Engineer: The target is a cyclophilin-like fold protein from Actinomycetes.

Target sequence: MVDVTLEEDNPTTRDLLTRLPTTLRLEEFAGREKIGYPSPGLIVEGSPGSDPEDGDLIYFTPWGNIGFYYDASGIDYSEKTIHLGSYDATPDQLAAFDDTDVTIEVVP

Starting nanobody sequence: QLQLVESGGGLVQAGGSMRLSCAASGSSPYDIMGWHRQAPGKQRELVAAMRKDRTHYDDSVKGRFTISRDNTKNTVYLQMNSLKVEDTAVYYCARSFSTQFNVDYWGQGTQVTVSS

Predicted structure:
């Protein structure tokens, strides 16, 4: 179990919240992030871009993926990278996400 | 060493078609291949990118340009249809190892000139 905090109130985070609980298939990308694809894609109009940092939860509009960043070094600001929030995970918890379904839900 | 070699540019009339090719050496399961362009006096801009079975196009080229990959070769194509004078630019093949379109390797560029 990994704690996720939605730190932003933007059209994209509001859309995501309407879908919870939701299940995503996560996969590793390039030693940088775990990615999953909500279906349909999240609403993006009106949401500001960001410069991702380690521990960020983001939505990247061109591919339609949610990303759990753990190595954002060398990644610059992009208007296409919408910041959703942050998460707190150990390397072992992140490694458990590879090619597996995870459920995101609001917890009391 | 990763290398990108573009070909296929040249002169074409407005309304015409042209296909660019980019031969890439080496491979990675995380390759994002793309095409950028730089018109005179402007900054280099993303035109199209692809990853596995996903594609992304700049709004100015949607419906006219198609990016594709040859499954048996490390070659990426940009099919350009219904060309307009404003498509005139140097087109660069790009390879990225991040979802964010940060380019790690550039090709040398190929000139595309669209005449009215």
């Amino acid at each position: 179990m990994v704690d996720v905090t939605l730190e932003e109130d933007n059209p994209t985070t509001r859309d995501l919240l309407t879908r919870l609980p939701t299940t995503l298939r996560l996969e590793e990308f390039a030693g940088r992030e775990k990615i999953g694809y909500p279906s349909p894609g999240l609403i993006v109009e009106g949401s500001p871009g960001s410069d991702p940092e380690d521990g960020d939860l983001i939505y990247f509009t061109p591919w339609g993926n949610i990303g759990f960043y753990y190595d954002a070094s060398g990644i610059d600001y992009s208007e296409k990278t919408i910041h959703l929030g942050s998460y707190d995970a150990t390397p072992d918890q992140l490694a458990a996400f590879d090619d597996t379904d995870v459920t995101i839900e609001v917890v009391p | 060493q990763l290398q990108l070699v573009e070909s296929g540019g040249g002169l074409v009339q407005a309304g015409g078609s042209m296909r660019l090719s980019c031969a890439a050496s080496g491979s990675s399961p995380y390759d994002i291949m793309g095409w950028h362009r730089q018109a005179p006096g402007k900054q280099r801009e993303l035109v199209a990118a692809m990853r596995k079975d996903r594609t992304h196009y700049d709004d100015s080229v949607k419906g006219r340009f198609t990016i594709s990959r040859d499954n048996t070769k490390n070659t990426v194509y940009l099919q350009m249809n219904s060309l307009k004078v404003e498509d005139t630019a140097v087109y660069y093949c790009a390879r990225s190892f991040s979802t964010q379109f940060n380019v790690d390797y550039w090709g040398q560029g190929t000139q595309v000139t669209v005449s009215s």

Analyst: All structures and binding effects here are predictions, so experiments might show something different.

Engineer: With each chain numbered sequentially, explain what Q100W does to the nanobody's binding.

Analyst: It greatly impairs predicted binding. In the starting design, our first template, Gln100 of CDR3 lies against the target's Phe60, Tyr69, Ile75 and Thr81, hydrogen bonding to Tyr69 and Thr81. The tryptophan candidate has no reliable placement, probably because the ring is too large and cannot reproduce those bonds.

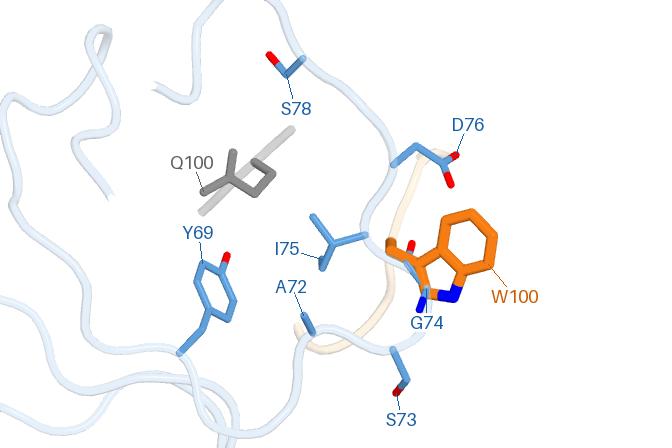
Q100W is overlaid on the template's pose, with the old side chain gray, the new one orange and target residues, including Tyr69 and Ile75, blue. In every panel, a dashed line is a polar contact in that particular model; only those that persist from model to model count as bonds in the text.

Engineer: Could Y30D cost the binder some of its grip?

Analyst: No, the modelled grip stays about as before. Tyr30 in CDR1 rests on the target's Phe29 and Ala30, whereas aspartate only grazes Phe29. Binder Thr99 also picks up target Phe60. The ring at 30 seems dispensable, but with no gain the template is unchanged.

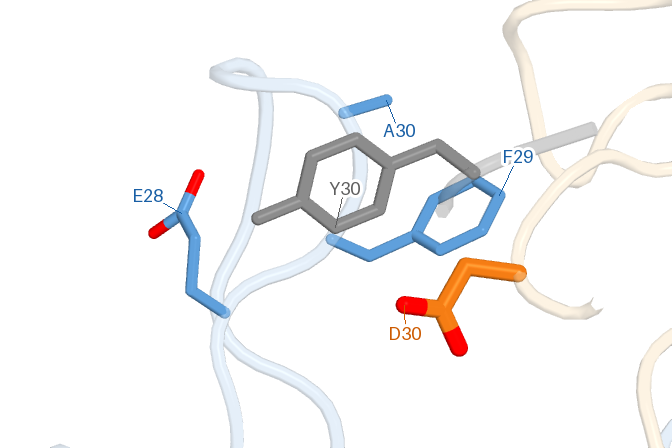
Y30D is shown beside target Glu28, Phe29 and Ala30.

Engineer: What's the binding verdict on S98R?

Analyst: Unfavorable: much weaker predicted binding. Ser98 in CDR3 just brushes the target's Phe29, Arg32 and Ile75, and arginine leaves the pose uncertain. A long, positive side chain may be crowded there, or repelled by target Arg32.

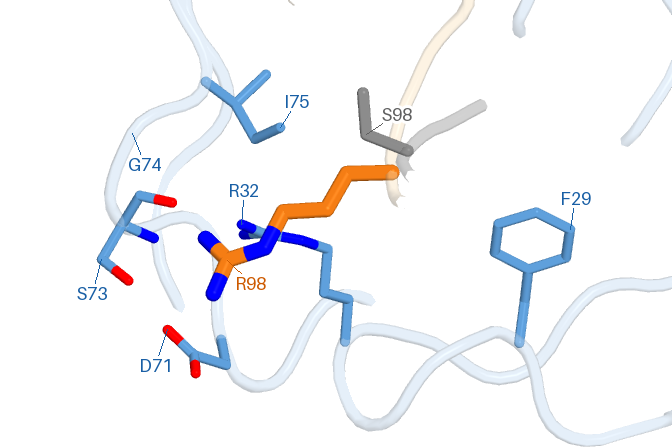
S98R is overlaid on the template's pose near target Phe29, Arg32 and Ile75.

Engineer: Is A49W likely to be harmful to binding?

Analyst: Yes, it is predicted to be harmful. Ala49 in CDR2 sets its methyl group against target Trp63. No dependable complex emerges for the candidate, which suggests there is too little room for a second large ring.

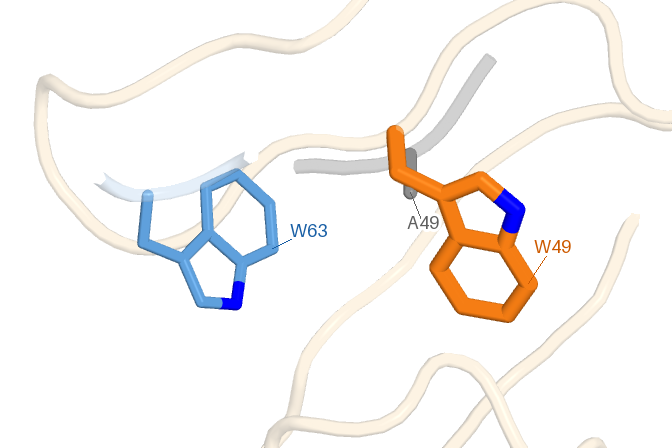
A49W is shown with target Trp63.

Engineer: Explain what R54K does to binding.

Analyst: It leaves computed binding essentially unchanged. Arg54 in CDR2 lies against the target's Tyr37 and Trp63 and hydrogen bonds to the Trp63 backbone. Lysine keeps the packing without the bond, while binder Thr99 gains contact with target Glu33. That bond appears to matter little, and the template stays.

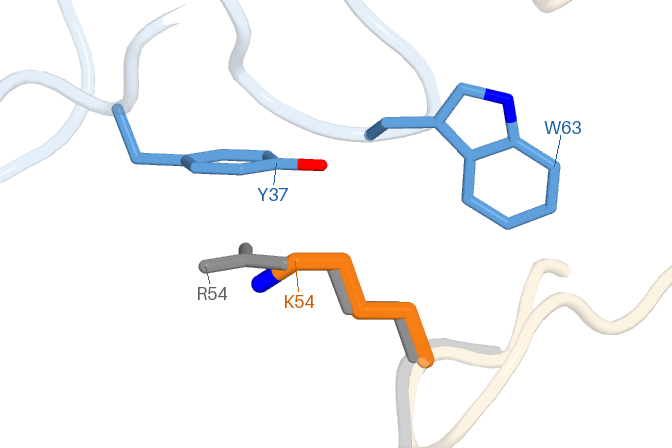
R54K is shown with target Tyr37 and Trp63.

Engineer: Could I32Y loosen the binder's hold?

Analyst: Yes, the predicted hold loosens. Ile32 in CDR1 offers a compact, nonpolar surface to the target's Phe29 and Trp63. With tyrosine the binder cannot be placed reliably, perhaps because of the ring's bulk or its polar hydroxyl.

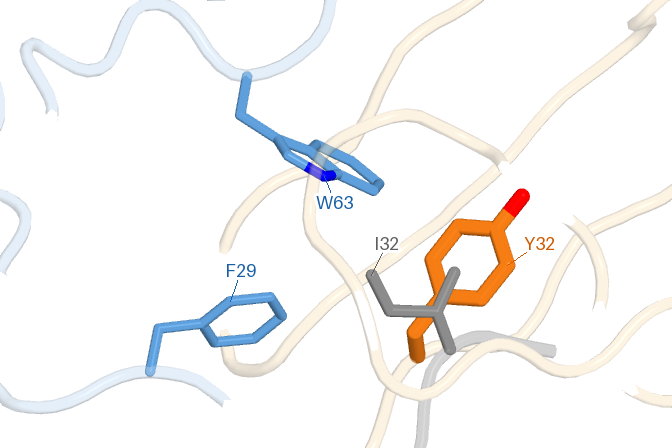
I32Y is shown with target Phe29 and Trp63.

Engineer: What's the verdict on I32F?

Analyst: Unfavorable: weaker binding is expected. Isoleucine's fit against target Phe29 and Trp63 again gives way to an uncertain pose. Phenylalanine has no hydroxyl, so ring size or shape is the likelier problem in both candidates.

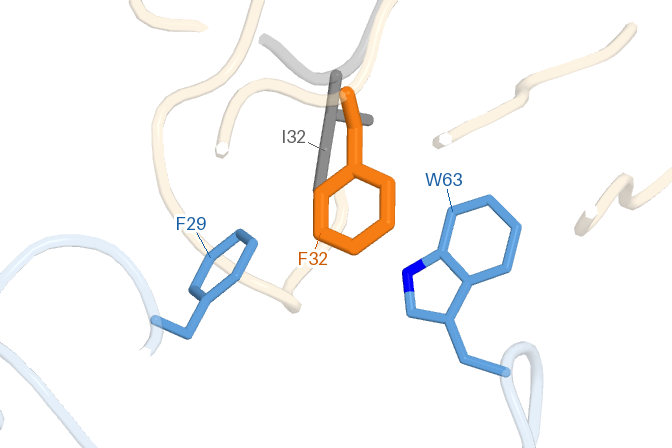
I32F appears beside target Phe29 and Trp63.

Engineer: Is Q100L likely to harm binding?

Analyst: Yes, the predicted harm is large. Leucine is close to glutamine in size but cannot hydrogen bond to the target's Tyr69 or Thr81, and no convincing pose results. This site seems to need polarity as well as fit.

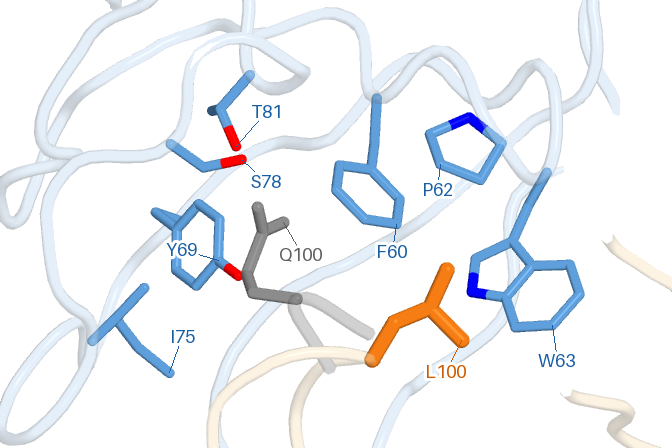
Q100L is overlaid on the template's pose among target Phe60, Tyr69, Ile75 and Thr81.

Engineer: Explain the effect of F101G on binding.

Analyst: It severely impairs modelled binding. Phe101 in CDR3 nestles against the target's Phe60, Pro62 and Trp63, a nonpolar patch well suited to an aromatic ring. Glycine yields no trustworthy pose, plausibly because it removes that packing and makes the loop floppier.

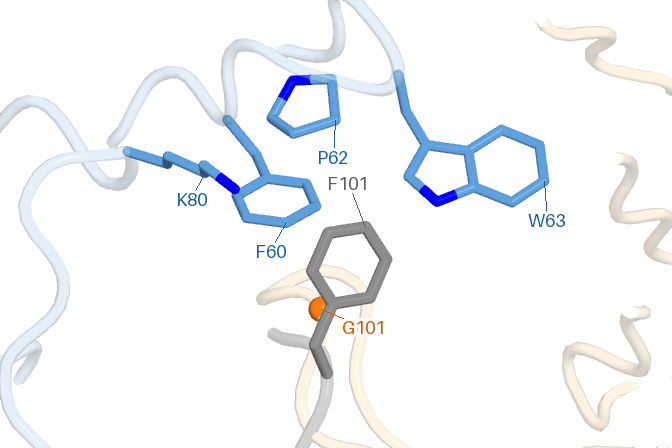
F101G is shown with target Phe60, Pro62 and Trp63.

Engineer: Could Q100V cost the binder some grip?

Analyst: Yes, the computed grip loosens sharply. Valine is short and branched, with no amide to reach target Tyr69 and Thr81, and the pose is unresolved. Large, medium and small hydrophobic replacements all fare badly, which points to glutamine's reach and hydrogen bonding.

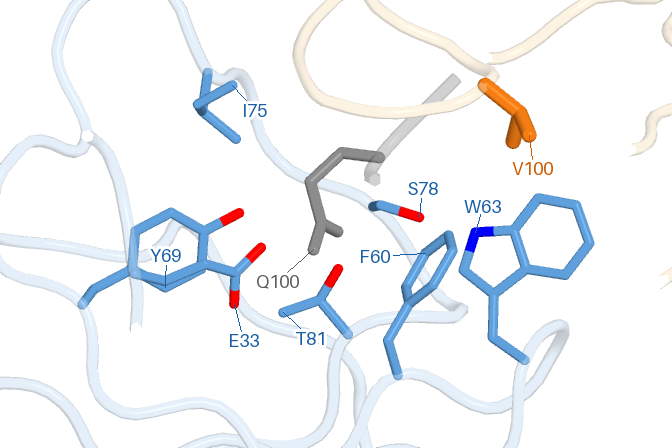
Q100V is overlaid on the template's pose near target Phe60, Tyr69 and Thr81.

Engineer: What's the binding verdict on T99R?

Analyst: Unfavorable: far weaker predicted binding. Thr99 in CDR3 touches the target's Phe29 and Trp63, hydrogen bonding to Glu33 through its side chain and to Trp63 through its backbone. Arginine might in principle pair with Glu33, but the candidate finds no reliable pose. Its length and charge may not suit these aromatic surroundings.

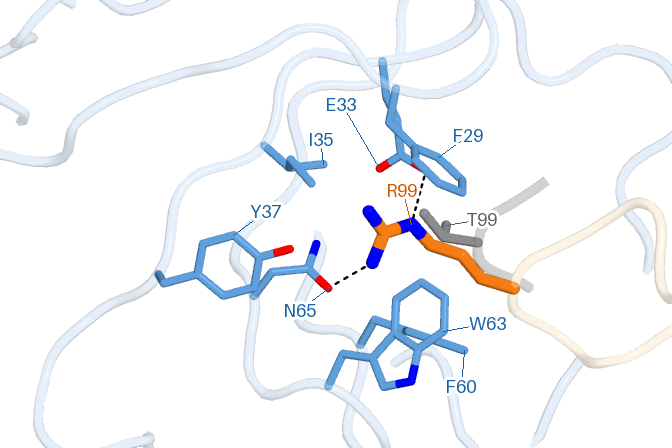
T99R is shown among target Phe29, Glu33, Ile35 and Trp63.

Engineer: Is H56R likely to be harmful?

Analyst: Yes, it is expected to be very harmful. His56 in CDR2 sits against the target's Pro62 and Trp63, and with arginine the binder's placement becomes doubtful. A compact, flat ring probably matches that surface better than a long, charged chain.

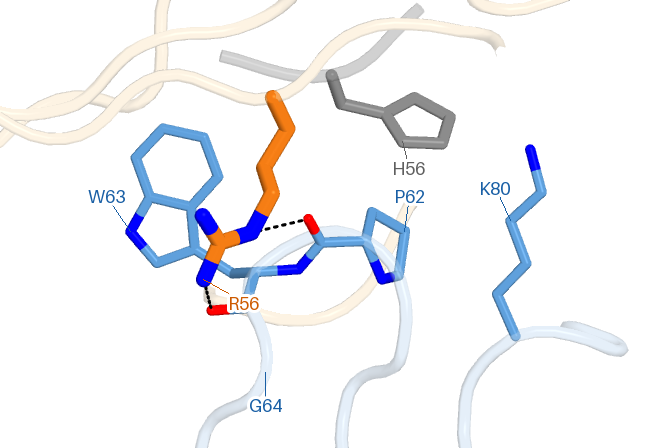
H56R is shown near target Pro62, Trp63 and Lys80.

Engineer: Explain what T99L does to binding.

Analyst: It greatly enhances predicted binding, and this candidate becomes the template. Leucine gives up the hydrogen bond to target Glu33 but keeps the Phe29 and Trp63 contacts, backbone bond included, and reaches Ile35. Filling this nonpolar site apparently outweighs the lost bond.

Elsewhere, binder Phe97 settles against target Arg32 and Gly74, and binder Ser98 against target Ile75. Binder Tyr30 leaves target Phe29 and Ala30, and binder Ile32 loses target Trp63.

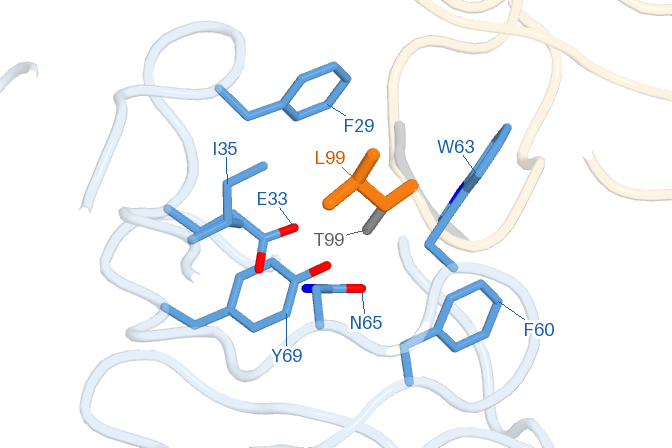
T99L is shown among target Phe29, Glu33, Ile35 and Trp63.

Engineer: Could R54L cost this template some grip?

Analyst: Yes, the modelled grip loosens. Like arginine, leucine contacts the target's Tyr37 and Trp63. However, binder Phe97 loses its packing with target Arg32 and Gly74 and its backbone hydrogen bond to Arg32. Binder Tyr30 regains its earlier contacts and binder Arg51 bonds to target Tyr37, seemingly without compensating.

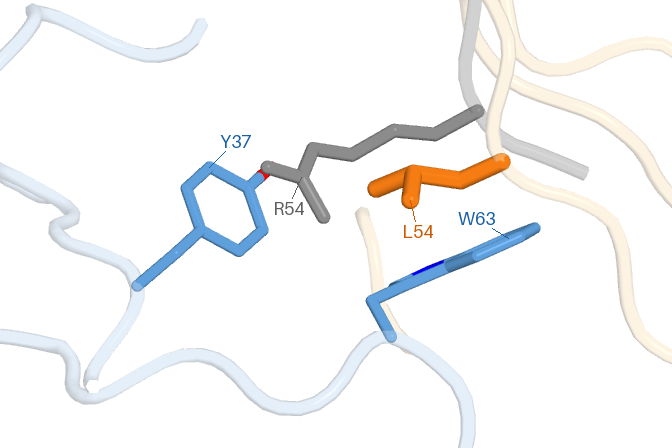
R54L is shown with target Tyr37 and Trp63.

Engineer: What's the verdict on R54Y?

Analyst: Unfavorable: weaker computed binding. Tyrosine also keeps target Tyr37 and Trp63. Binder Phe97 loses the same contacts, while binder Tyr30 meets target Glu28, Phe29 and Ala30. The packing at 54 doesn't explain the drop, though lysine's tolerance in the earlier template hints that a flexible, positive side chain helps.

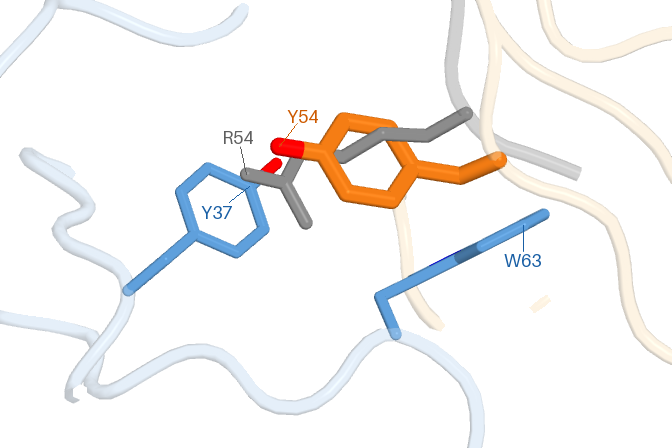
R54Y appears beside target Tyr37 and Trp63.

Engineer: Is F97W likely to be harmful to binding?

Analyst: No, it is predicted to be beneficial, and it joins T99L in the template. In CDR3, tryptophan keeps phenylalanine's packing against the target's Arg32 and Gly74 and extends to Ile75, although the backbone bond to Arg32 goes. Binder Ile32 regains target Trp63, while binder Ser98 and Gln100 lose packing with target Ile75 and Tyr69, respectively. The broader ring may cover this target loop better.

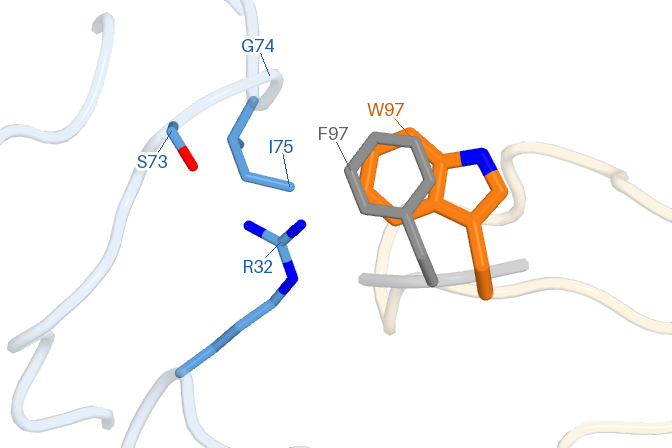
F97W is shown with target Arg32, Ser73, Gly74 and Ile75.

Engineer: Explain what L99Y does to binding.

Analyst: It strongly impairs predicted binding. Tyrosine retains leucine's contacts with the target's Phe29, Ile35 and Trp63, adds Tyr37 and Asn65, and hydrogen bonds to Tyr37. Those gains don't account for the outcome. Accommodating a rigid ring and burying its hydroxyl may cost more than they return.

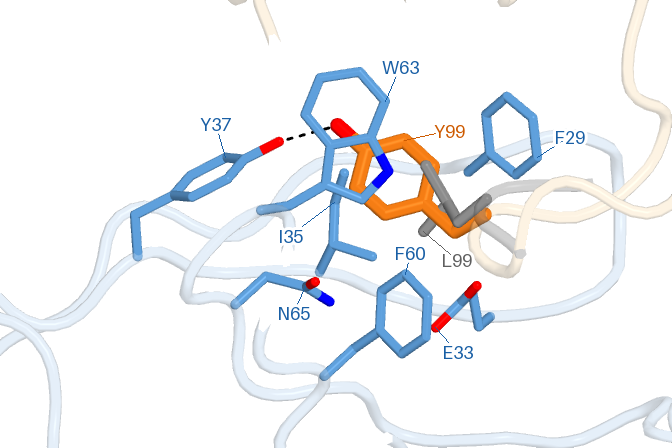
L99Y is shown among target Phe29, Ile35, Tyr37, Trp63 and Asn65.

Engineer: Could L99M cost the binder some of its grip?

Analyst: No, the predicted grip tightens, and the mutation is carried forward. Methionine touches the same target residues as leucine, Phe29, Ile35 and Trp63, and keeps the backbone bond to Trp63. Binder Ser98 also recovers target Ile75. With contacts so similar the reason is uncertain, but an unbranched, flexible chain may fit the site more easily.

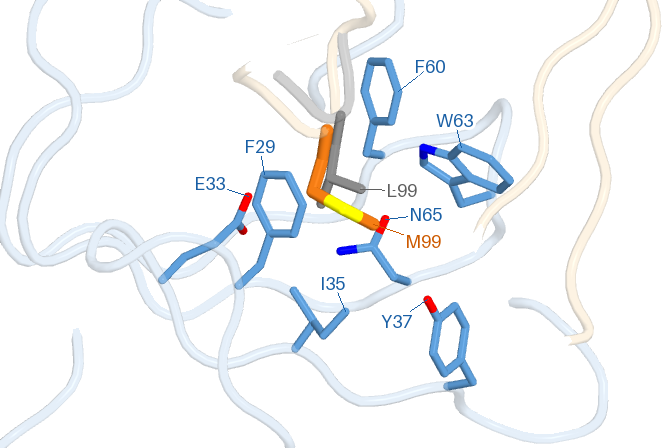
L99M is shown among target Phe29, Ile35 and Trp63.

Engineer: Which candidate ranks highest overall?

Analyst: The one carrying F97W and T99M relative to the start, which it far surpasses in predicted binding.

Its sequence is: QLQLVESGGGLVQAGGSMRLSCAASGSSPYDIMGWHRQAPGKQRELVAAMRKDRTHYDDSVKGRFTISRDNTKNTVYLQMNSLKVEDTAVYYCARSWSMQFNVDYWGQGTQVTVSS

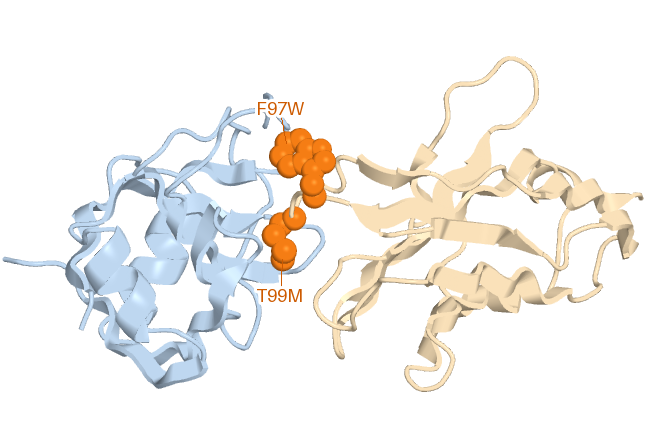
The whole final complex has the target in pale blue and the binder in pale orange, with binder Trp97 and Met99 as orange spheres.

Engineer: What does this target want from a binder?

Analyst: The predictions favor close packing around the target's Trp63, Phe29 and Phe60, much of it from CDR3. Binder position 99 does best with a medium-sized, nonpolar chain reaching target Ile35, methionine ahead of leucine. Position 97 favors tryptophan's broad ring, 100 a glutamine that can hydrogen bond to target Tyr69, and 101 a phenylalanine against target Phe60, Pro62 and Trp63.

Around that core, the favored binder keeps a compact Ile32, a small Ala49, the ring of His56 and a long, positive residue at 54. Its Arg51 and Lys52 form salt bridges with target Glu27, though no mutation tests them, and Tyr30 appears optional.

The predictions argue against aromatic bulk at binder positions 32, 49 and 99, arginine at 56, 98 and 99, leucine or tyrosine at 54, hydrophobic replacements at 100 and glycine at 101. They favor a side chain that matches its site in size and polarity over one that merely adds contacts.